User: I want to learn what makes a nanobody better against one target, a DNA ligase from Vibrio, the enzyme that seals breaks in DNA. The sequence may be only one domain of it.
Target sequence: MSQNQCPACHGELEWDGQYYCSECATHYRKVAYCPDCQTELERLQACGAVSYFCPQCSEQKSKRHPELRLVFQPVEDHLG
Starting nanobody, 112 residues: EVQLVESGGGLVQAGGSLRLSCVASGIPISHDMMAWYRQPPGNERDWVATIGTSTIRYADSVKGRFTVSRDNAKNTLYLQMNSLEPEDTATYYCWDENDEIWGQGTLVTVSS
How does this starting design sit?

Reply: First, a caution: the structures and the binding outcomes here all come from computer modelling, not from measurement, so whether any design really binds is unknown. Numbering runs sequentially along each chain.

In the model, the binder's Trp95, in CDR3, packs against the target's Trp15, which lies in a loop with Glu12, Glu14 and Gly17. Met33 in CDR1 packs on Glu14, Trp15 and Tyr19. In CDR2, Thr50 hydrogen-bonds to the backbone of Trp15, Thr53 and Ser54 hold Glu12, and Arg57 forms a salt bridge with Glu14. Further along CDR3, Glu97 pairs with Lys30, Asp99 with Arg64, and Glu100 with Lys30 and Arg43. So the site offers a greasy aromatic patch with acidic residues on one side and basic ones on the other.

User: Take Trp95 to Leu first. What does that do?

Reply: Computed binding goes down sharply, so the working design stays as it is. Trp95 packs on the target's Trp15, and with Leu the model no longer settles on a reliable interface. Leu is greasy too, but smaller, so it probably covers too little of Trp15.

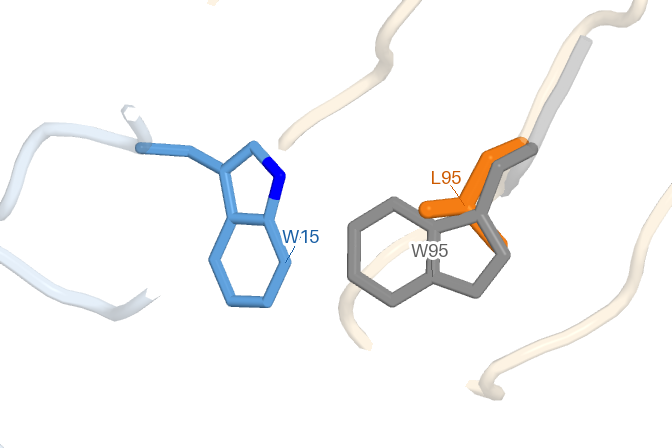
Trp95 to Leu beside the target's Trp15, with the old side chain in gray, the new one in orange and target residues in blue. Each close-up shows one of several predicted models, with close polar atoms joined by dashes; a bond that most other predictions lack is treated as absent in the text.

User: What about Thr55 to Ile, in CDR2?

Reply: Predicted affinity falls, though not drastically, and the mutation is not kept. Thr55 packs on the target's Glu14. Ile still does, and reaches Glu12 as well, but Arg57 loses its packing on Tyr20. More contact is not better contact here: a purely greasy side chain is probably a poor match for two acidic residues.

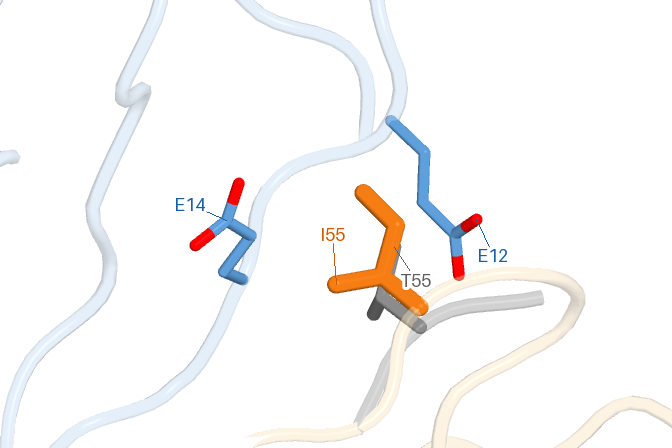
Thr55 to Ile, with the target's Glu12 and Glu14.

User: Next, a candidate with three mutations: Met33 to Tyr, Thr55 to Gly and Asp99 to Asn.

Reply: The trio is predicted to be very harmful, and the working design is unchanged. Before the change, Met33 packs on Glu14, Trp15 and Tyr19, Thr55 packs on Glu14, and Asp99 has a salt bridge with Arg64 plus a backbone hydrogen bond to Lys63. Afterwards no dependable arrangement emerges. Asn carries no charge, so the salt bridge must go, but the three mutations came together and the blame cannot be divided.

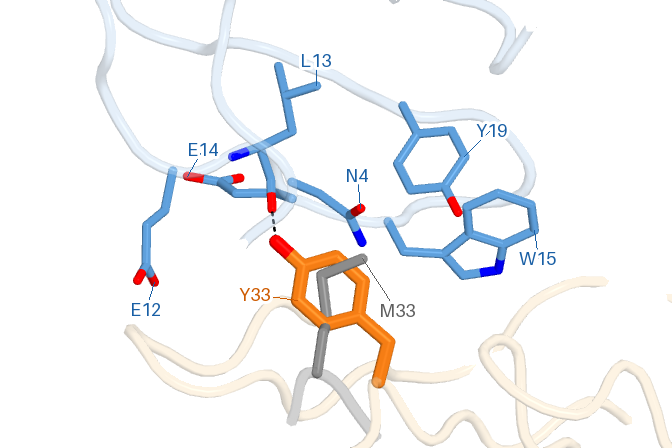
Met33 to Tyr, with target residues including Leu13, Glu14, Trp15 and Tyr19.

User: And Ile27 to Trp, Ser54 to His and Trp95 to Ile, all at once?

Reply: Predicted binding is far weaker, and none of the three is carried forward. Ile27 in CDR1 has only a marginal contact with the target's Arg64, whereas Ser54 hydrogen-bonds to Glu12 through both backbone and side chain, and Trp95 covers Trp15. The model loses its grip on the interface. Ile at 95, like Leu, is much smaller than Trp, which may contribute, but this candidate cannot prove it.

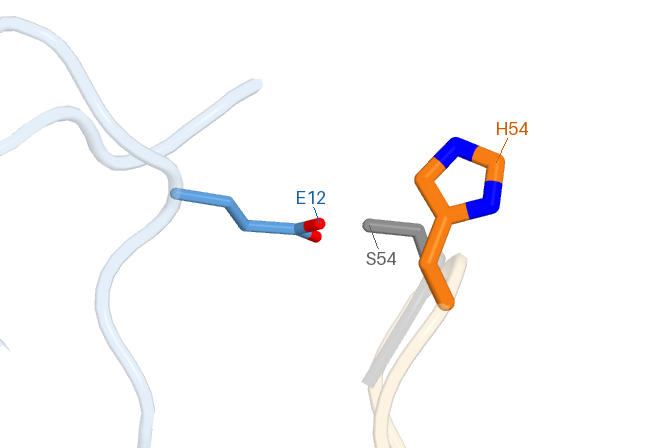
Ser54 to His, next to the target's Glu12.

User: Now Met33 to Asn, alone.

Reply: This single mutation is predicted to weaken binding severely, so Met33 stays. Its side chain packs on Glu14, Trp15 and Tyr19, and with Asn no trustworthy interface is found. Asn is shorter and polar, so it likely cannot replace Met's greasy contact with the two aromatic residues.

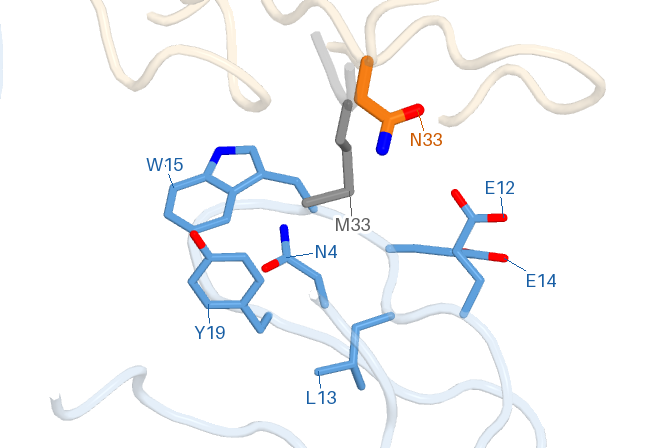
Met33 to Asn, with target residues including Glu14, Trp15 and Tyr19.

User: How about three in CDR3: Glu97 to Trp, Asp99 to Gly and Ile101 to Pro?

Reply: Computed binding drops steeply, and the working design holds. Glu97 has hydrogen bonds to the target's Asn4 and Tyr19 and a salt bridge with Lys30; Asp99 pairs with Arg64; Ile101 packs on Ala49. The model offers no convincing placement for the new loop. Two acidic charges disappear near basic residues, and Pro stiffens the backbone, but which change matters most stays open.

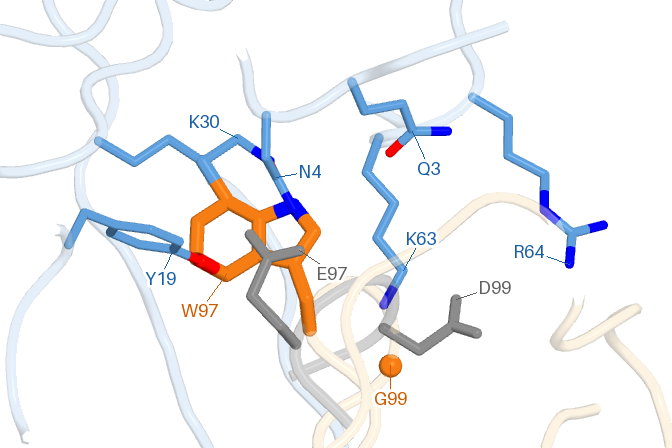
Glu97 to Trp and Asp99 to Gly, with target residues including Tyr19, Lys30, Lys63 and Arg64.

User: Try Thr50 to Tyr in CDR2.

Reply: It is predicted to be very harmful and is dropped. Thr50 packs on Trp15, and its side chain hydrogen-bonds to that residue's backbone. With Tyr, the interface is no longer resolved with any confidence. Tyr brings a polar hydroxyl as well as bulk, and that hydroxyl may lack a good partner against Trp15.

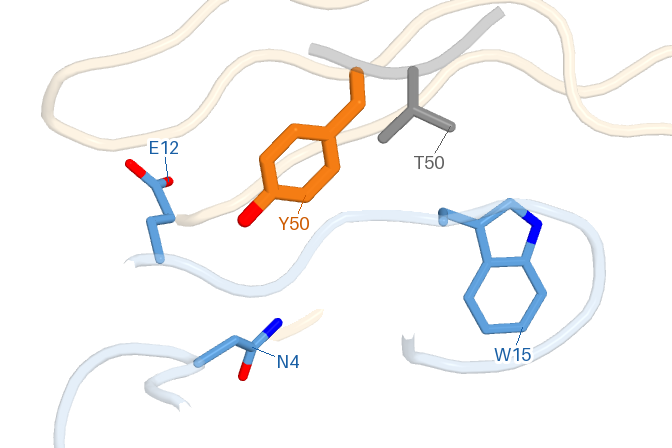
Thr50 to Tyr, with the target's Asn4, Glu12 and Trp15.

User: Back to position 95: Trp95 to His?

Reply: Predicted affinity falls a long way, and Trp95 remains. His is a ring, but a small and polar one, so it probably makes a weak substitute for Trp's broad surface over the target's Trp15. The model gives no reliable contacts for it.

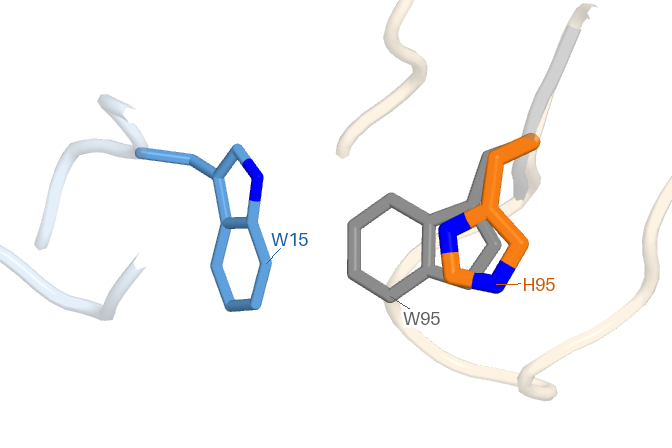
Trp95 to His near the target's Trp15, with the variant laid onto the earlier design's pose.

User: Three together in CDR2: Thr53 to Arg, Ser54 to His and Thr55 to Arg.

Reply: Computed binding stays about level, so the trio looks harmless but is not adopted. Arg53 and His54 keep their backbone hydrogen bonds to Glu12, while His54 swaps Ser's side-chain hydrogen bond for packing. Arg55 gains a salt bridge with Glu14 and a hydrogen bond to Ser22. Elsewhere, Glu100 loses its backbone pairing with Val50. Basic Arg suits acidic Glu14, and that loss may cancel the gain.

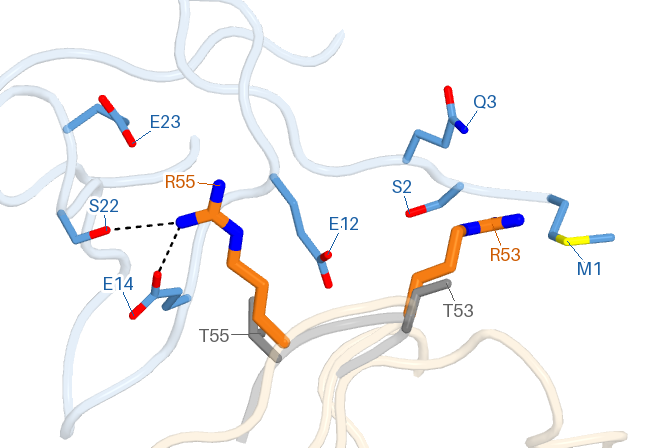
Thr53 to Arg and Thr55 to Arg, with target residues including Glu12, Glu14 and Ser22.

User: What does Glu97 to Gln do by itself?

Reply: Predicted binding is much weaker, and Glu97 is retained. Gln is nearly the same size and still polar, but it has no charge, so it cannot keep the salt bridge with Lys30. That is the likeliest reason the modelled interface becomes unreliable.

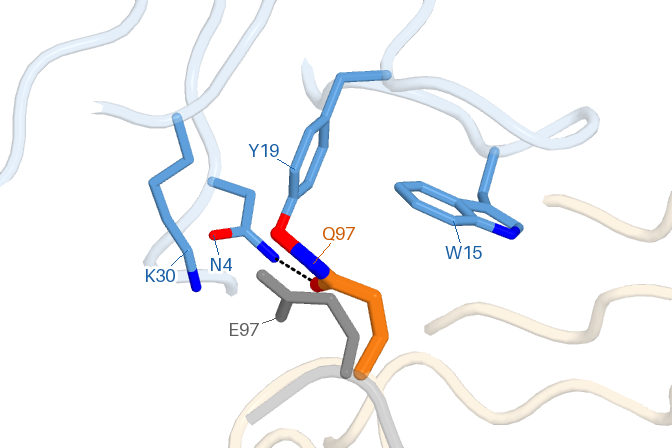
Glu97 to Gln, with the target's Asn4, Trp15, Tyr19 and Lys30.

User: And Trp95 to Tyr, which is at least a large aromatic?

Reply: It too is predicted to weaken binding greatly, so the working design does not move. The model finds no firm interface with Tyr95. Aromatic character alone seems not to be enough: Tyr is smaller than Trp and carries a hydroxyl, so it probably covers Trp15 less well.

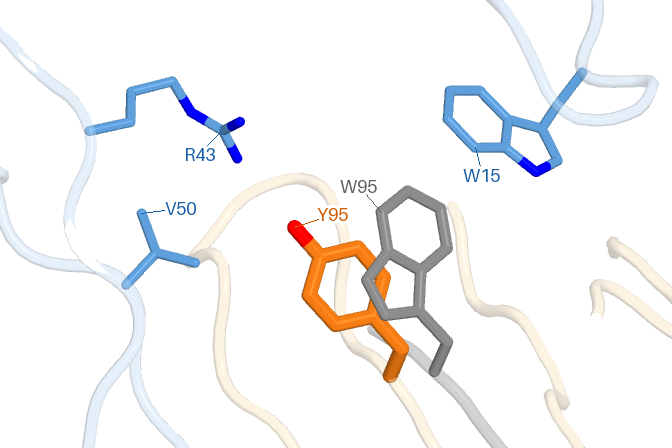
Trp95 to Tyr, with the target's Trp15, Arg43 and Val50.

User: Another group of three: Thr50 to Phe, Glu97 to Ile and Asn98 to Gly.

Reply: Computed binding goes up, and all three enter the working design. Phe50 gives up Thr's hydrogen bond but packs on both Glu14 and Trp15. Ile97 gives up the Lys30 salt bridge and packs on Trp15 and Tyr19. Gly98 makes a backbone hydrogen bond to Lys30. Met33 now reaches Asn4 and Leu13, though it and Trp95 lose packing on Trp15. Greasy side chains against an aromatic patch probably repay the lost polar contacts, but the three arrived together, so none can claim the credit.

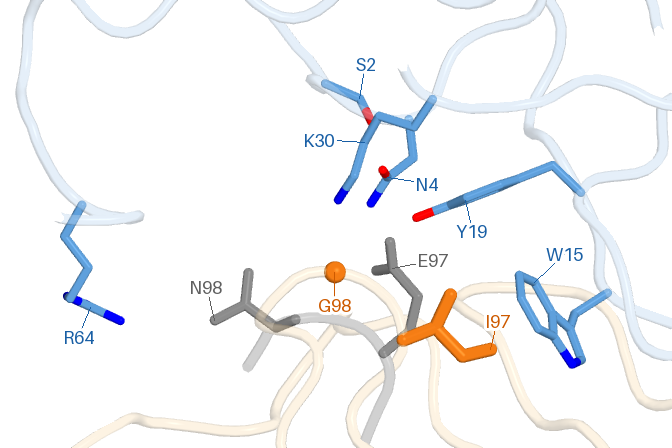
Glu97 to Ile and Asn98 to Gly, with target residues including Trp15, Tyr19 and Lys30.

User: From there, Gly98 to Ile?

Reply: This is predicted to be helpful, and Ile98 joins the working design. The backbone hydrogen bond to Lys30 survives, and the new side chain packs on the target's Gln3, where Gly has nothing to offer. Ile97 also gains a backbone hydrogen bond to Tyr19. The added greasy surface is the simplest explanation, and here the mutation stands alone.

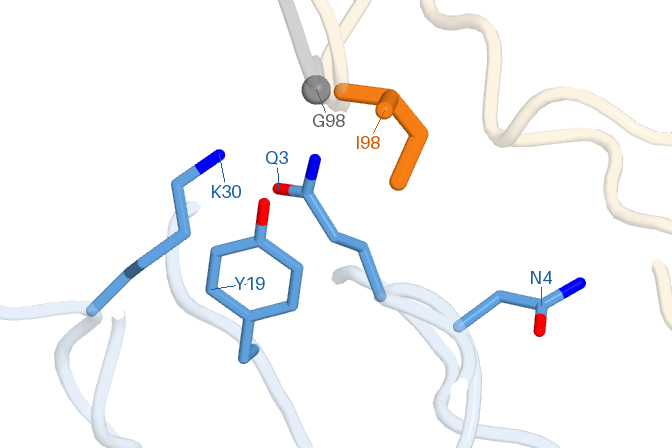
Gly98 to Ile, with the target's Gln3, Asn4, Tyr19 and Lys30.

User: Then Ser54 to Asp, Ile97 to Thr and Ile101 to Val?

Reply: Predicted affinity falls heavily, and all three are left out. Asp54 loses Ser's hydrogen bonds to Glu12. Thr97 gains hydrogen bonds to Asn4 but no longer packs on Tyr19, and Met33 comes away from Leu13, Glu14 and Tyr19. Position 101 keeps the same marginal contacts. Putting acidic Asp beside acidic Glu12 invites repulsion, a plausible part of a loss that the group shares.

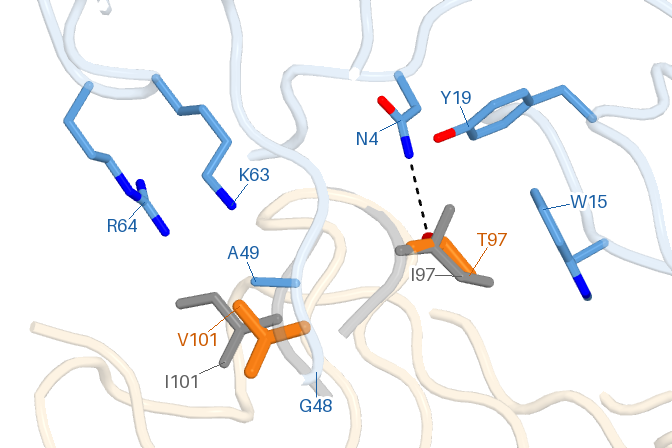
Ile97 to Thr and Ile101 to Val, with target residues including Asn4, Trp15, Tyr19 and Ala49.

User: Phe50 to Tyr?

Reply: Predicted binding is weaker, by a moderate margin, so Phe50 stays. Tyr50 still packs on Glu14 and Trp15, but Met33 loses Leu13 and Ser54 loses its backbone hydrogen bond to Glu12. The added hydroxyl gains no hydrogen bond in the model, so it probably costs more than it brings.

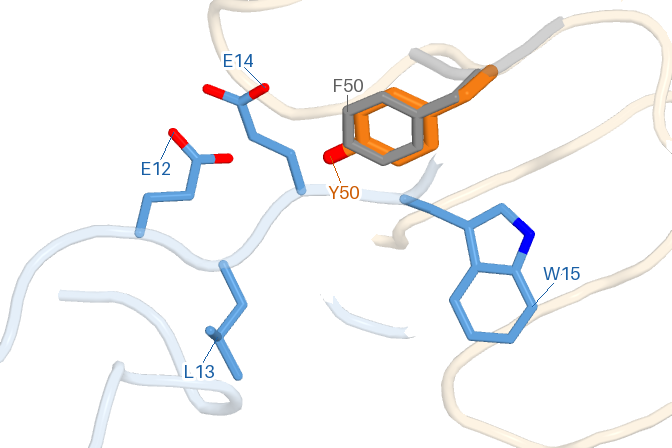
Phe50 to Tyr, with the target's Glu12, Leu13, Glu14 and Trp15.

User: And Phe50 to Lys, given that Glu14 is close by?

Reply: It is predicted to be severely harmful, and the working design keeps Phe50. A positive charge could in principle attract Glu14, yet no credible interface comes out. Lys lacks the aromatic face that Phe lays on Trp15, which is probably the larger loss.

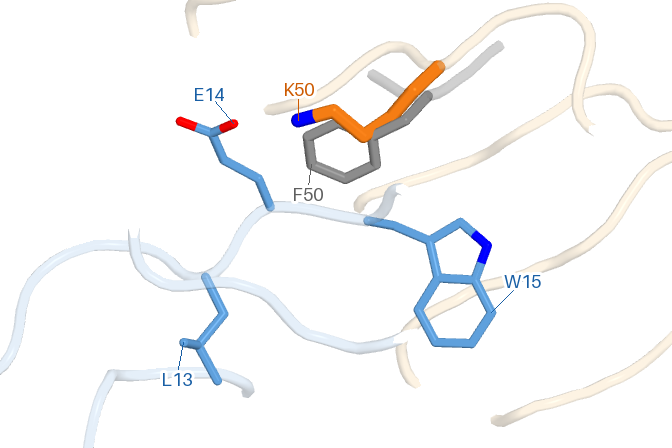
Phe50 to Lys, with the target's Leu13, Glu14 and Trp15.

User: Now Thr55 to Ala, Ile97 to Met and Ile101 to Pro.

Reply: Computed binding collapses, and nothing is carried over. In the working design Thr55 hydrogen-bonds to Glu12, and Ile97 packs on Trp15 and Tyr19; with the three mutations the model cannot place the interface securely. Ala cannot make Thr's side-chain hydrogen bond, and Pro restricts the loop, but the harm cannot be assigned to any one of them.

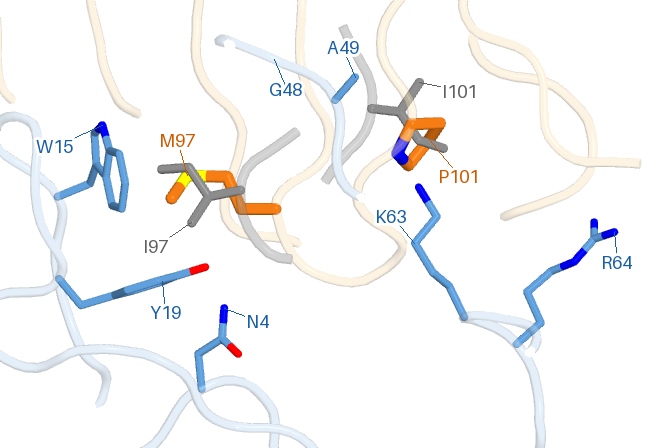
Ile97 to Met and Ile101 to Pro, with target residues including Trp15, Tyr19, Ala49 and Lys63.

User: Asp99 to Gly, this time alone?

Reply: It is predicted to strengthen binding, and Gly99 is adopted. That is surprising, because the salt bridge with Arg64 disappears. The backbone hydrogen bond to Lys63 remains, Trp95 packs on Trp15 again, and Ile97 loses its backbone hydrogen bond to Tyr19. Gly may give the loop freedom to settle, but the contacts do not fully explain the gain.

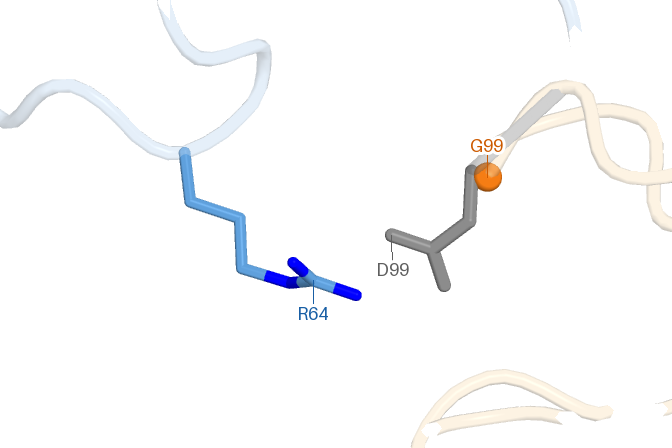
Asp99 to Gly, near the target's Arg64.

User: And Ile97 to Val?

Reply: Predicted affinity barely changes, so the working design keeps Ile97. Val packs on the same two residues, Trp15 and Tyr19. The two side chains are alike in shape and greasiness, which fits the tie.

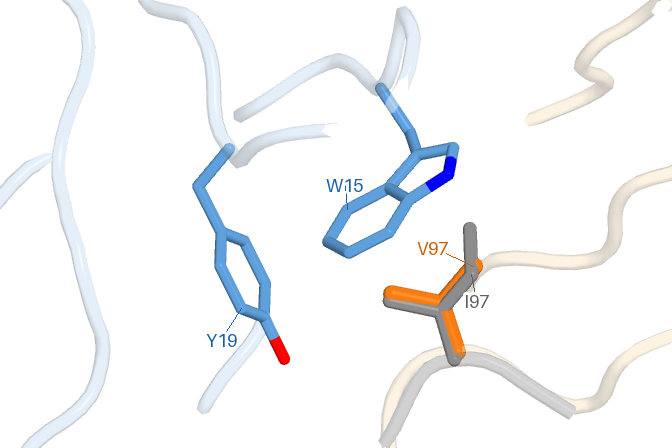
Ile97 to Val, with the target's Trp15 and Tyr19.

User: So which design comes out on top?

Reply: The one carrying Phe50, Ile97, Ile98 and Gly99, with predicted binding far stronger than the start's.
Best design: EVQLVESGGGLVQAGGSLRLSCVASGIPISHDMMAWYRQPPGNERDWVAFIGTSTIRYADSVKGRFTVSRDNAKNTLYLQMNSLEPEDTATYYCWDIIGEIWGQGTLVTVSS

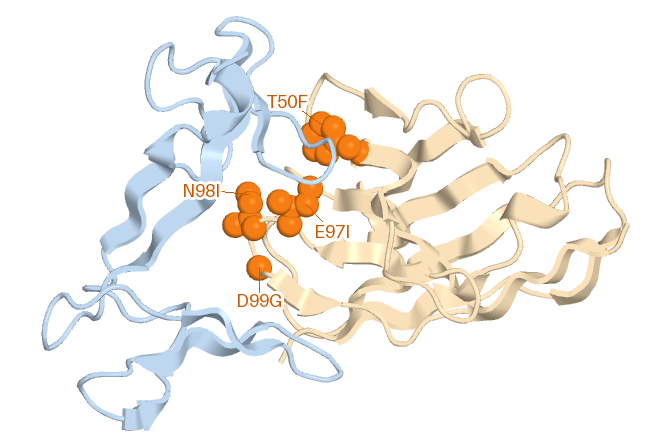
The whole complex, with the target in pale blue, the binder in pale orange and the side chains that differ from the start as orange spheres.

User: What, then, does this target want from a binder?

Reply: Above all, the predictions favor a broad greasy surface over the target's Trp15 and Tyr19. Position 95 needs Trp: Leu, His and Tyr each fail there alone, and Ile fails within a group. Position 33 favors Met, since polar Asn does badly by itself. Position 50 favors Phe in the improved design, where Tyr is worse and Lys much worse. Position 97 accepts Ile or Val. Glu works there in the starting design, but Gln does not; Trp, Thr and Met appear only in losing groups, so their own effects are unclear.

At the edges, Ile98 adds packing on Gln3, and Gly99 is preferred to Asp once the improved loop is in place, even without the salt bridge to Arg64.

Toward the acidic residues Glu12 and Glu14, the predictions favor side chains that are polar or basic. Thr55 does better than Ile, and Arg at 53 and 55 with His at 54 looks tolerable as a set. Asp at 54 is a doubtful choice, though it was tried only in company. Arg57, paired with Glu14, and Glu100, paired with Lys30 and Arg43, look well matched in charge, but neither was varied.

What to avoid: shrinking Trp95, putting polar or charged groups at position 50 against Trp15, and trusting a contact count, since Ile55 touches more and is still predicted to bind less well. Pro at 101 calls for caution too: it appears in two failing groups, though never alone.